# A nanobody against a DUF551 domain-containing protein

The target is a DUF551 domain-containing protein, and the sequence used here may represent one domain of it.

Target sequence: MRYWSYNEQTKSLDDSIVVTVSEDEILDMYWSWWYSKMCEKFGPEVVYRDYTKQDCIDDWVVVHWAWEVKDDETN

Starting nanobody: QVQLQESGGGLVQPGGSLRLSCAASGSVSSILAMGWYRQPPGKQREWVATIPKSGLILYADSVKGRFAISRDNAKNTVYLQMNDLKPEDTAVYYCNARTRTSESWGQGTQVTVSS

Folding the sequences together gives this model.
Amino acid sequence: MRYWSYNEQTKSLDDSIVVTVSEDEILDMYWSWWYSKMCEKFGPEVVYRDYTKQDCIDDWVVVHWAWEVKDDETN
Amino acid sequence: QVQLQESGGGLVQPGGSLRLSCAASGSVSSILAMGWYRQPPGKQREWVATIPKSGLILYADSVKGRFAISRDNAKNTVYLQMNDLKPEDTAVYYCNARTRTSESWGQGTQVTVSS
């Protein structure tokens, strides 16, 4: 399972408070909102056919300035 | 890994328009998003707009409705169309590219909005 770290306060350079989340937790937080916004923009048929949960995770990563945590670094 | 080159800055009057370009080269297949930031004189760099791979574009509130980001995938180039420019838009504008583990920045292009 892939994990991501980010600074929840400011999406910025301040690393005093870093939060780590799994991709399952990202989907729990973001999927419903993201899917709704994608459908609003592109139409539900296009979103259902052409977009995946990985696309949602990728967008979340971009929005939060998140960095991938490698498995050996979490252990 | 990813190199970015901005162009298109200049001097314009308030209410005017400019179009910035940012060409990406190198490891472009790893890019998750491209975007624009700006650094006003004497201030910290601030986020302006982002175009992720999905196409779900995001804007800062201060530019919403006035700026439009777009992408030409064949040219690996991102554009920022800036309309209704105001003096507070004066800044060095930087292109940014994000991968899973890194980010790259251009050298910046100056935009000056002055009567």

The site combines helical surface with neighbouring loops. The target's helices present K37, M38 and K41, the acidic pair D58 and D59, and a nonpolar run from V61 to V63. A loop continues through W65, A66 and W67, with L13 nearby.

Both chains are numbered sequentially, without an antibody numbering scheme, and residues below belong to the nanobody unless assigned to the target. All structures and binding effects described here come from computation, and none has been measured. Each mutant is made from the running best, initially the starting nanobody, and its replacements are kept only where stated.

## CDR2 and CDR3 along the site

The first mutant combines S54A and S102N. In CDR2, S54 hydrogen-bonds to target D59, while S102 in CDR3 has no consistent partner. The predicted affinity of this mutant, set against the running best, comes out behind, and no reliable bound structure emerges. Alanine lacks the hydroxyl that suits a carboxylate, a plausible cause, although S102N may contribute.

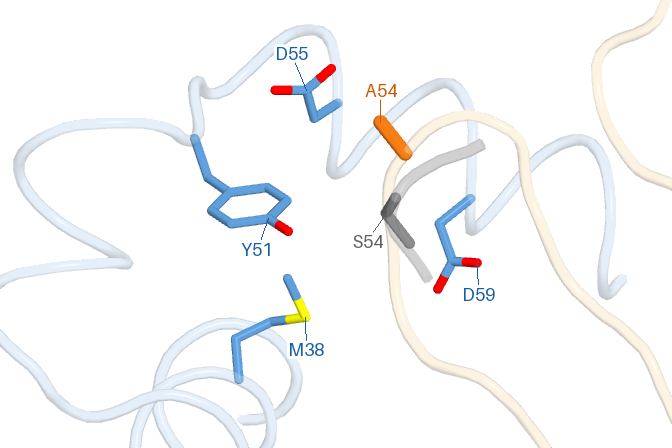
S54A near target M38, Y51 and D59, with the old side chain gray, the new one orange and target residues blue. Only one of the repeated predictions is pictured each time, with dashes for its possible hydrogen bonds; some don't hold up in repeat predictions, and the text doesn't count them.

I57V and E103D each shorten a side chain by one carbon. I57 only grazes target K41, as E103 does target W65. The pair's computed effect on binding: a probable wash. V57 remains at the margin, while D103 rests against target W65. Both replacements preserve their chemistry, which may be why little changes.

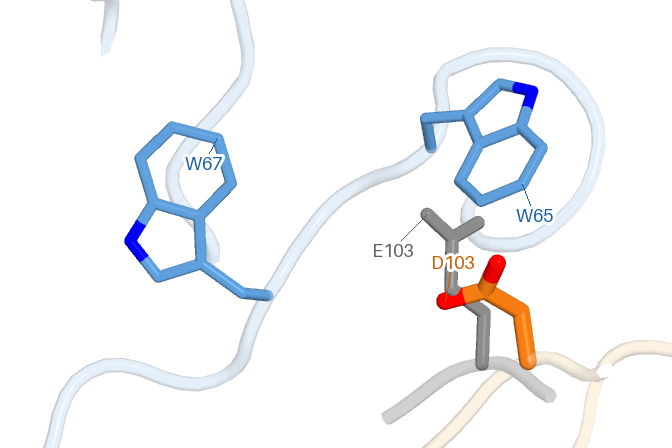
E103D beside target W65 and W67.

G55Q adds a polar side chain to a glycine whose backbone hydrogen-bonds to target K41. Here the prediction is that binding is flat. Q55 gives up that bond and merely brushes the lysine, but L32 now meets target D58, and R100 forms a salt bridge with the same aspartate. These gains may offset the loss.

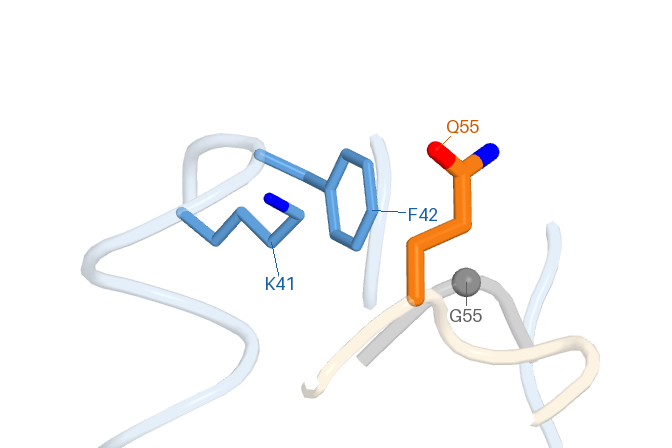
G55Q beside target K41 and F42.

R98F replaces a CDR3 arginine that lies against target W65 and hydrogen-bonds to the backbone of target A66. Against the running best, the mutant loses on predicted affinity, and its placement is uncertain. A phenyl ring could cover a tryptophan but cannot donate a hydrogen bond, suggesting that the arginine's polar end matters.

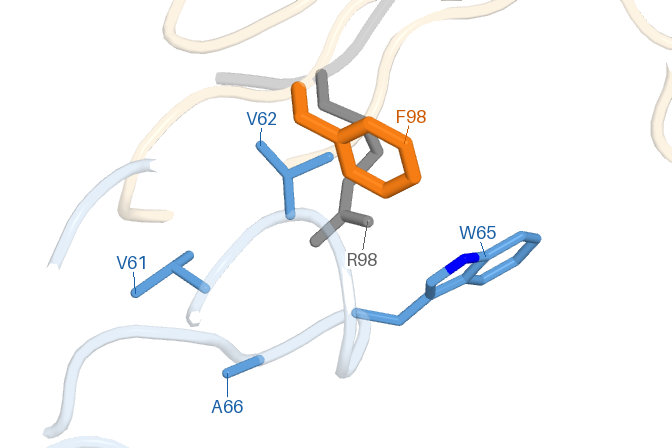
R98F among target V61, V62, W65 and A66.

T50S trims a residue in glancing contact with target V62, and G55L puts leucine at the backbone link to target K41. What the pair does to modelled binding is weaken it. With no dependable structure, the cause stays open. Since glutamine is tolerated at 55, a strict need for glycine cannot be the explanation.

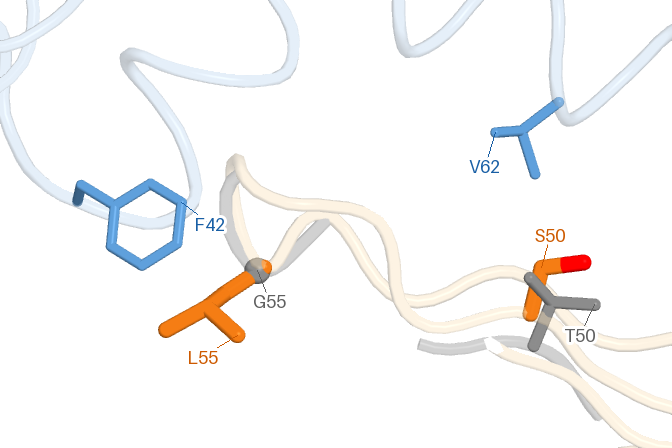
G55L and T50S with target F42 and V62.

The next mutant joins P52N to R100Y. P52 sits against target D59, while R100 forms a salt bridge with target E68 but lies near the like charge of target R2. Predicted affinity comes out even, though the bound geometry is doubtful. Removing the charge at 100 could cancel an attraction and a repulsion together.

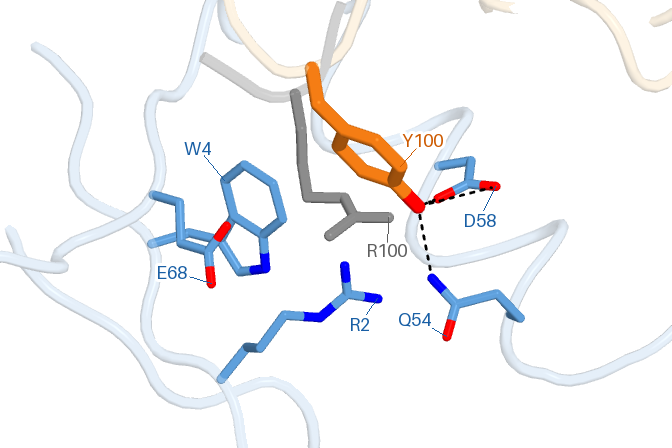
R100Y among target R2, W4, D58 and E68.

## CDR3 and the tryptophan loop

A33G removes a CDR1 methyl group that rests on target V62, and E103Y puts an aromatic ring where glutamate skims target W65. The computed effect on binding: a probable improvement, making this mutant the running best. Y103 lies against target W65 and hydrogen-bonds to the backbone of target W65 and A66. G33 hardly reaches the valine, but R98 now covers it, while L32 gains target D58 and L56 gains target W33. Tyrosine plausibly suits the aromatic loop better than a carboxylate does, though the room freed at 33 may also help.

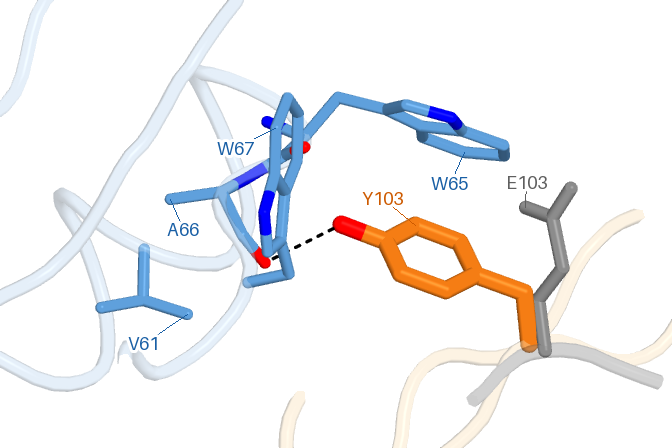
E103Y with target V61, W65, A66 and W67.

G55R and Y103Q alter both the glycine bonded to target K41 and the tyrosine engaging target W65 and A66. The call for this pair is that predicted binding is sharply down. No trustworthy pose results. Arginine may be repelled by the lysine, and glutamine gives up the aromatic face, but the two effects cannot be separated.

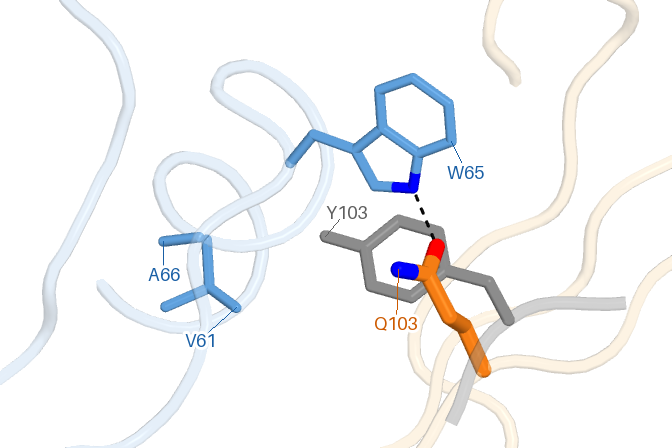
Y103Q near target V61, W65 and A66.

## CDR2 on the helical surface

L56I moves the branch point of a leucine that nestles among target W33, W34, K37 and M38. Against the running best, it loses on computed affinity. Its contacts cannot be assigned reliably. Because the isomers share size and nonpolar character, shape is the likely issue: branching next to the backbone may hinder the fit or strain the loop.

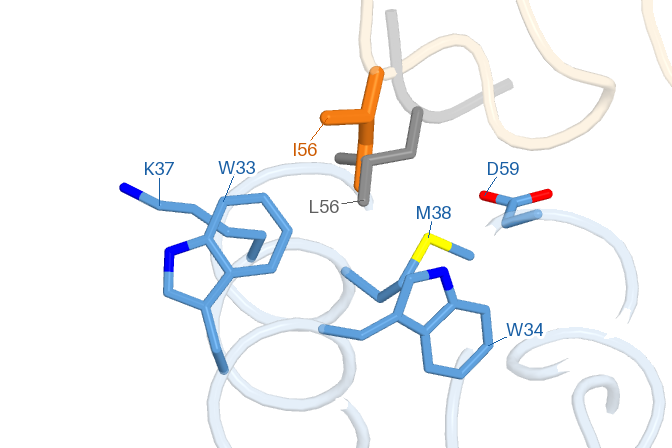
L56I among target W33, W34, K37 and M38.

L56I now appears with I57F, changing the same leucine and a neighbour that scarcely reaches target K41. What the pair does to predicted binding is weaken it greatly, and the pose is again unresolved. The drop exceeds that of L56I alone, suggesting an added cost of phenylalanine at 57 in this setting.

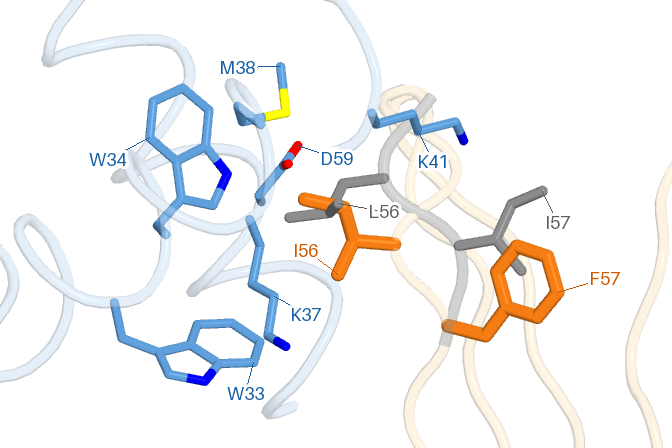
L56I and I57F near target W34, K37, M38 and K41.

P52L exchanges the proline lying on target D59 for a longer, more flexible nonpolar residue. Its predicted affinity comes out ahead, and it becomes the running best. L52 retains target D59 and extends to target V62 and V63. L32 also gains target V62, although L56 lets go of target W33 and W34. Burial of the valines probably outweighs that loss.

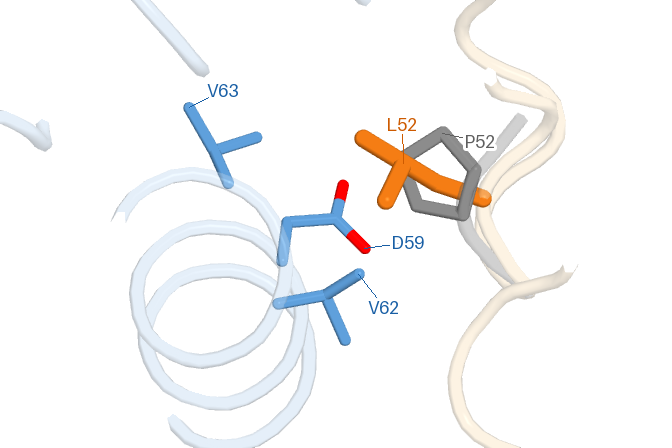
P52L against target D59, V62 and V63.

L52N and G55H replace the leucine spanning target D59, V62 and V63 and the glycine bonded to target K41. The computed effect on binding: a probable impairment, and a large one. N52 loses target V63, and L32 leaves target V62. H55 keeps the backbone bond and adds target F42, while L56 gains target D59. Poorer coverage of the valines is a likely cause, though histidine may share the blame.

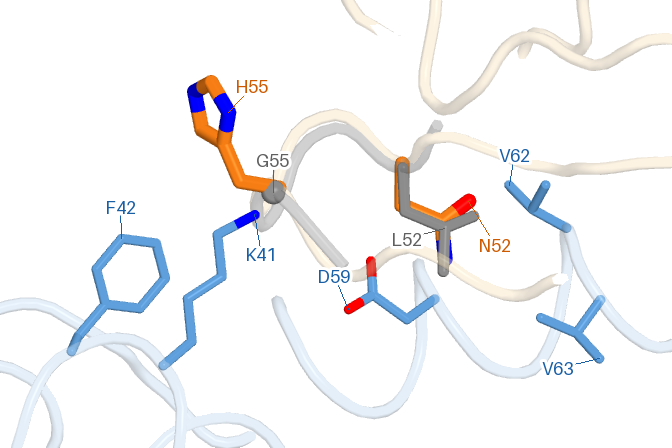
L52N and G55H with target K41, F42, D59, V62 and V63.

## The valine patch and its aromatic neighbours

Y103F removes the hydroxyl from a ring that, in the current running best, lies against target L13 and W65. The call is that expected binding is flat, so tyrosine stays. F103 keeps both partners, implying that the ring does most of the work in this design.

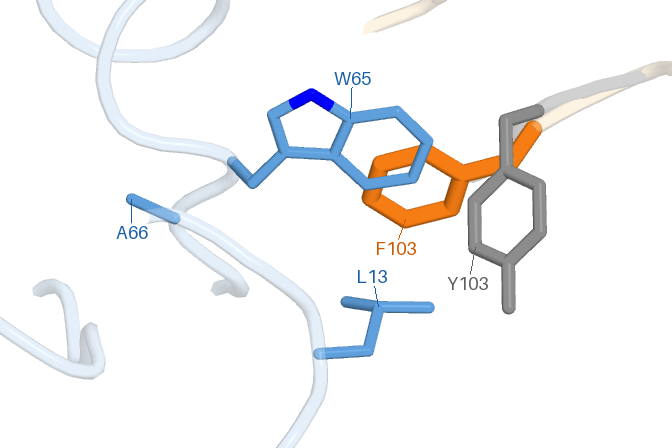
Y103F beside target L13, W65 and A66.

L32H and G33K change adjacent CDR1 residues: L32 leans on target D58 and V62, and G33 just reaches that valine. Against the running best, the mutant loses heavily on predicted affinity. It has no well-defined pose. Polar groups may be costly beside the valine, and lysine may not fit in glycine's space.

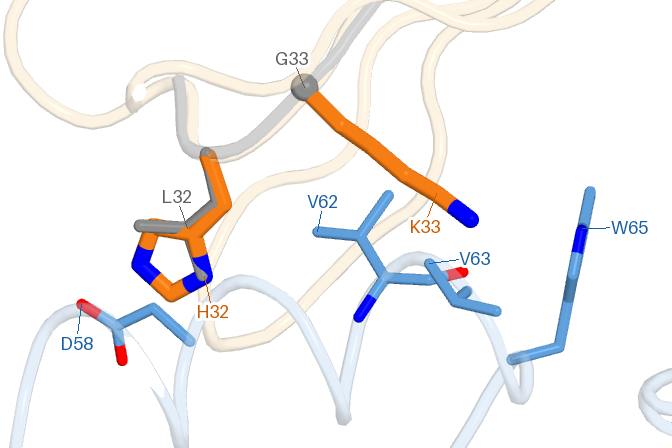
G33K and L32H, laid onto the earlier design's pose, near target D58, V62, V63 and W65.

L32W and L52F enlarge the leucines that share target V62 and touch target D58 and D59, respectively. What they do to modelled binding is weaken it severely. No reliable complex emerges. Both replacements are hydrophobic, so crowding by one or both rigid rings is a reasonable inference.

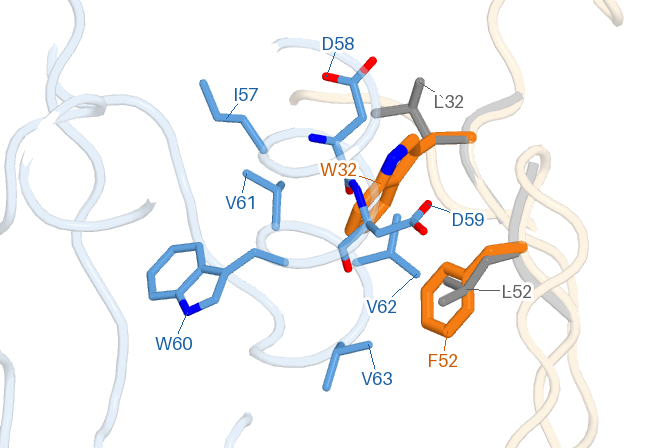
L52F and L32W, laid onto the earlier design's pose, near target D58, D59, V62 and V63.

I57P and L58N replace the isoleucine at the fringe of target K41 and the leucine covering target V63. Predicted affinity comes out far behind, with the binding geometry unsettled. Proline removes a backbone hydrogen-bond donor and could distort CDR2, while asparagine is a poor partner for valine. Either could account for the loss.

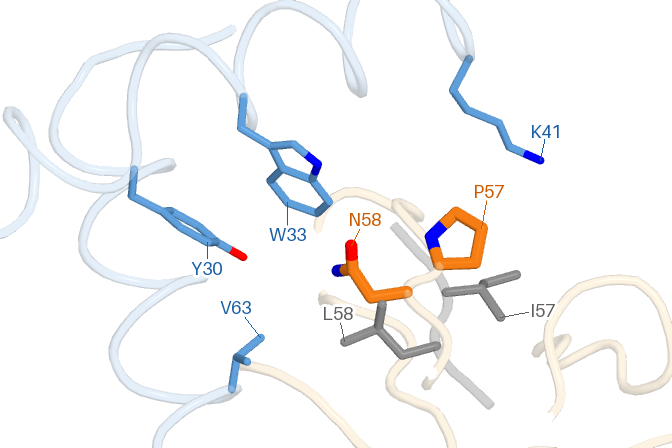
L58N and I57P near target Y30, W33, K41 and V63.

T101S trims a threonine that grazes target K70, and Y103W enlarges the ring lying on target L13 and W65. The computed effect on binding: a probable improvement, and both replacements enter the running best. S101 has no lasting contact, whereas W103 spreads across target L13, W65, A66 and W67. The broader indole surface is the likelier source of the gain, although neither replacement is tested alone.

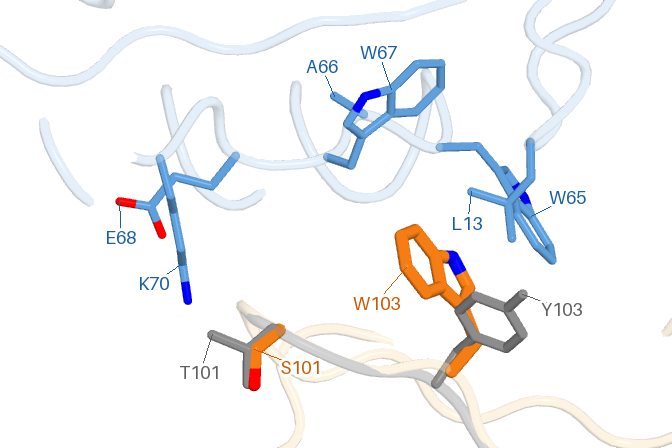
Y103W and T101S with target L13, W65, A66, W67 and K70.

K53E reverses a charge in light contact with target D59, while W103F shrinks the ring spanning target L13 and W65 to W67. The call is that predicted binding is steeply down. F103 retains only target W65, and E53 stays at the edge of the aspartate. Lost aromatic coverage and repulsion between carboxylates may both contribute.

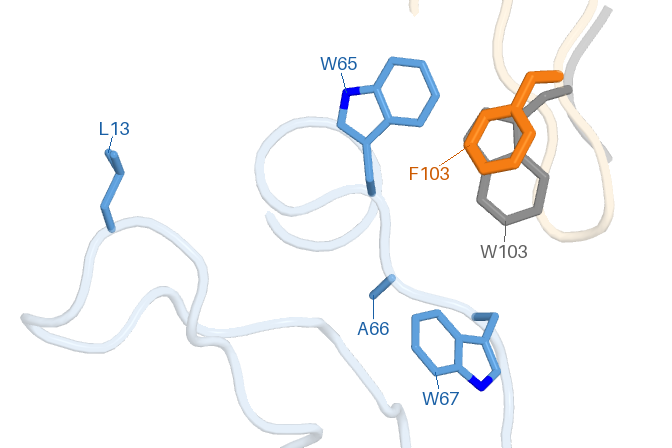
W103F beside target L13, W65, A66 and W67.

L58I and R98Y change the leucine on target V63 and the arginine that covers target V62 while hydrogen-bonding to the backbone of target V61 and A66. Against the running best, the mutant loses by a wide margin on predicted affinity. I58 scarcely reaches its valine. Y98 lies on target V61, V62 and W65 and keeps the bond to target A66, but not the one to V61. Meanwhile, N96 and W105 lose target W65, and W103 loses target A66. The ring may displace its neighbours, compounding looser packing at 58.

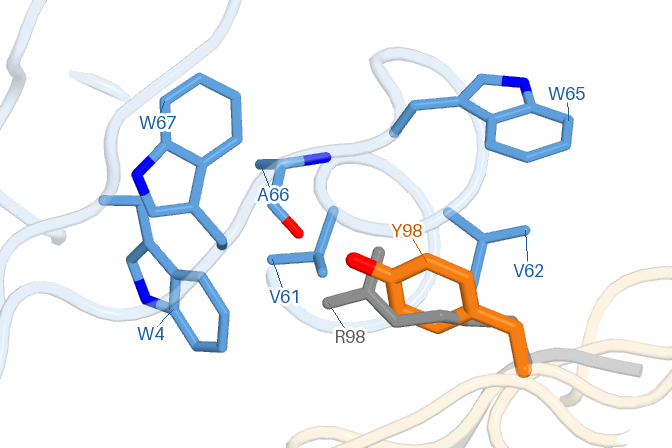
R98Y among target V61, V62, W65 and A66.

## The interface as a whole

The best design overall carries A33G, P52L, T101S and E103W, and it is predicted to bind far better than the starting nanobody.

Final sequence: QVQLQESGGGLVQPGGSLRLSCAASGSVSSILGMGWYRQPPGKQREWVATILKSGLILYADSVKGRFAISRDNAKNTVYLQMNDLKPEDTAVYYCNARTRSSWSWGQGTQVTVSS

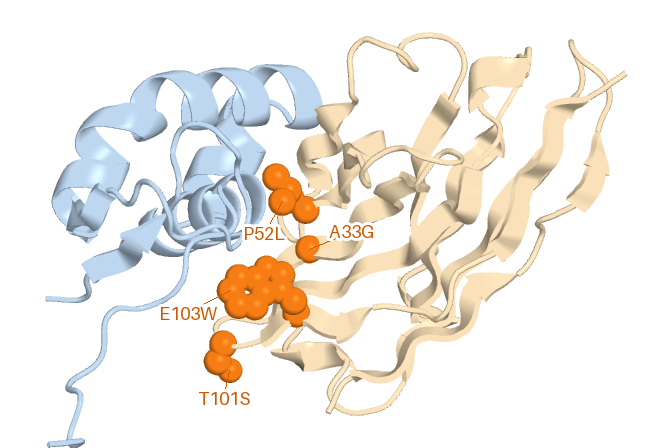
The whole final complex, with the target pale blue, the nanobody pale orange and side chains that differ from the start as orange spheres.

In this confidently modelled interface, the predictions favor a broad aromatic residue at 103, with tryptophan covering target L13 and W65 to W67. Framework Y37 and W105, together with N96, also surround target W65, though they are not varied. Arginine is favored at 98, where it can cover nonpolar surface and bond to the target's backbone.

On the helices, the predictions favor leucines: L32, L52 and L58 around target V62 and V63, and L56 against target K37 and M38. Small residues accompany them, with glycine at 33, S54 bonding to target D59, and the G55 backbone bonding to target K41, although glutamine is tolerated there.

The clearest replacements to avoid are isoleucine at 56 and phenylalanine at 98, each predicted to weaken binding on its own. Paired replacements also argue, less directly, against polar or bulky aromatic substitutes for the leucines around the valines, lysine at 33, an acid at 53, proline or phenylalanine at 57, and loss of the ring at 103.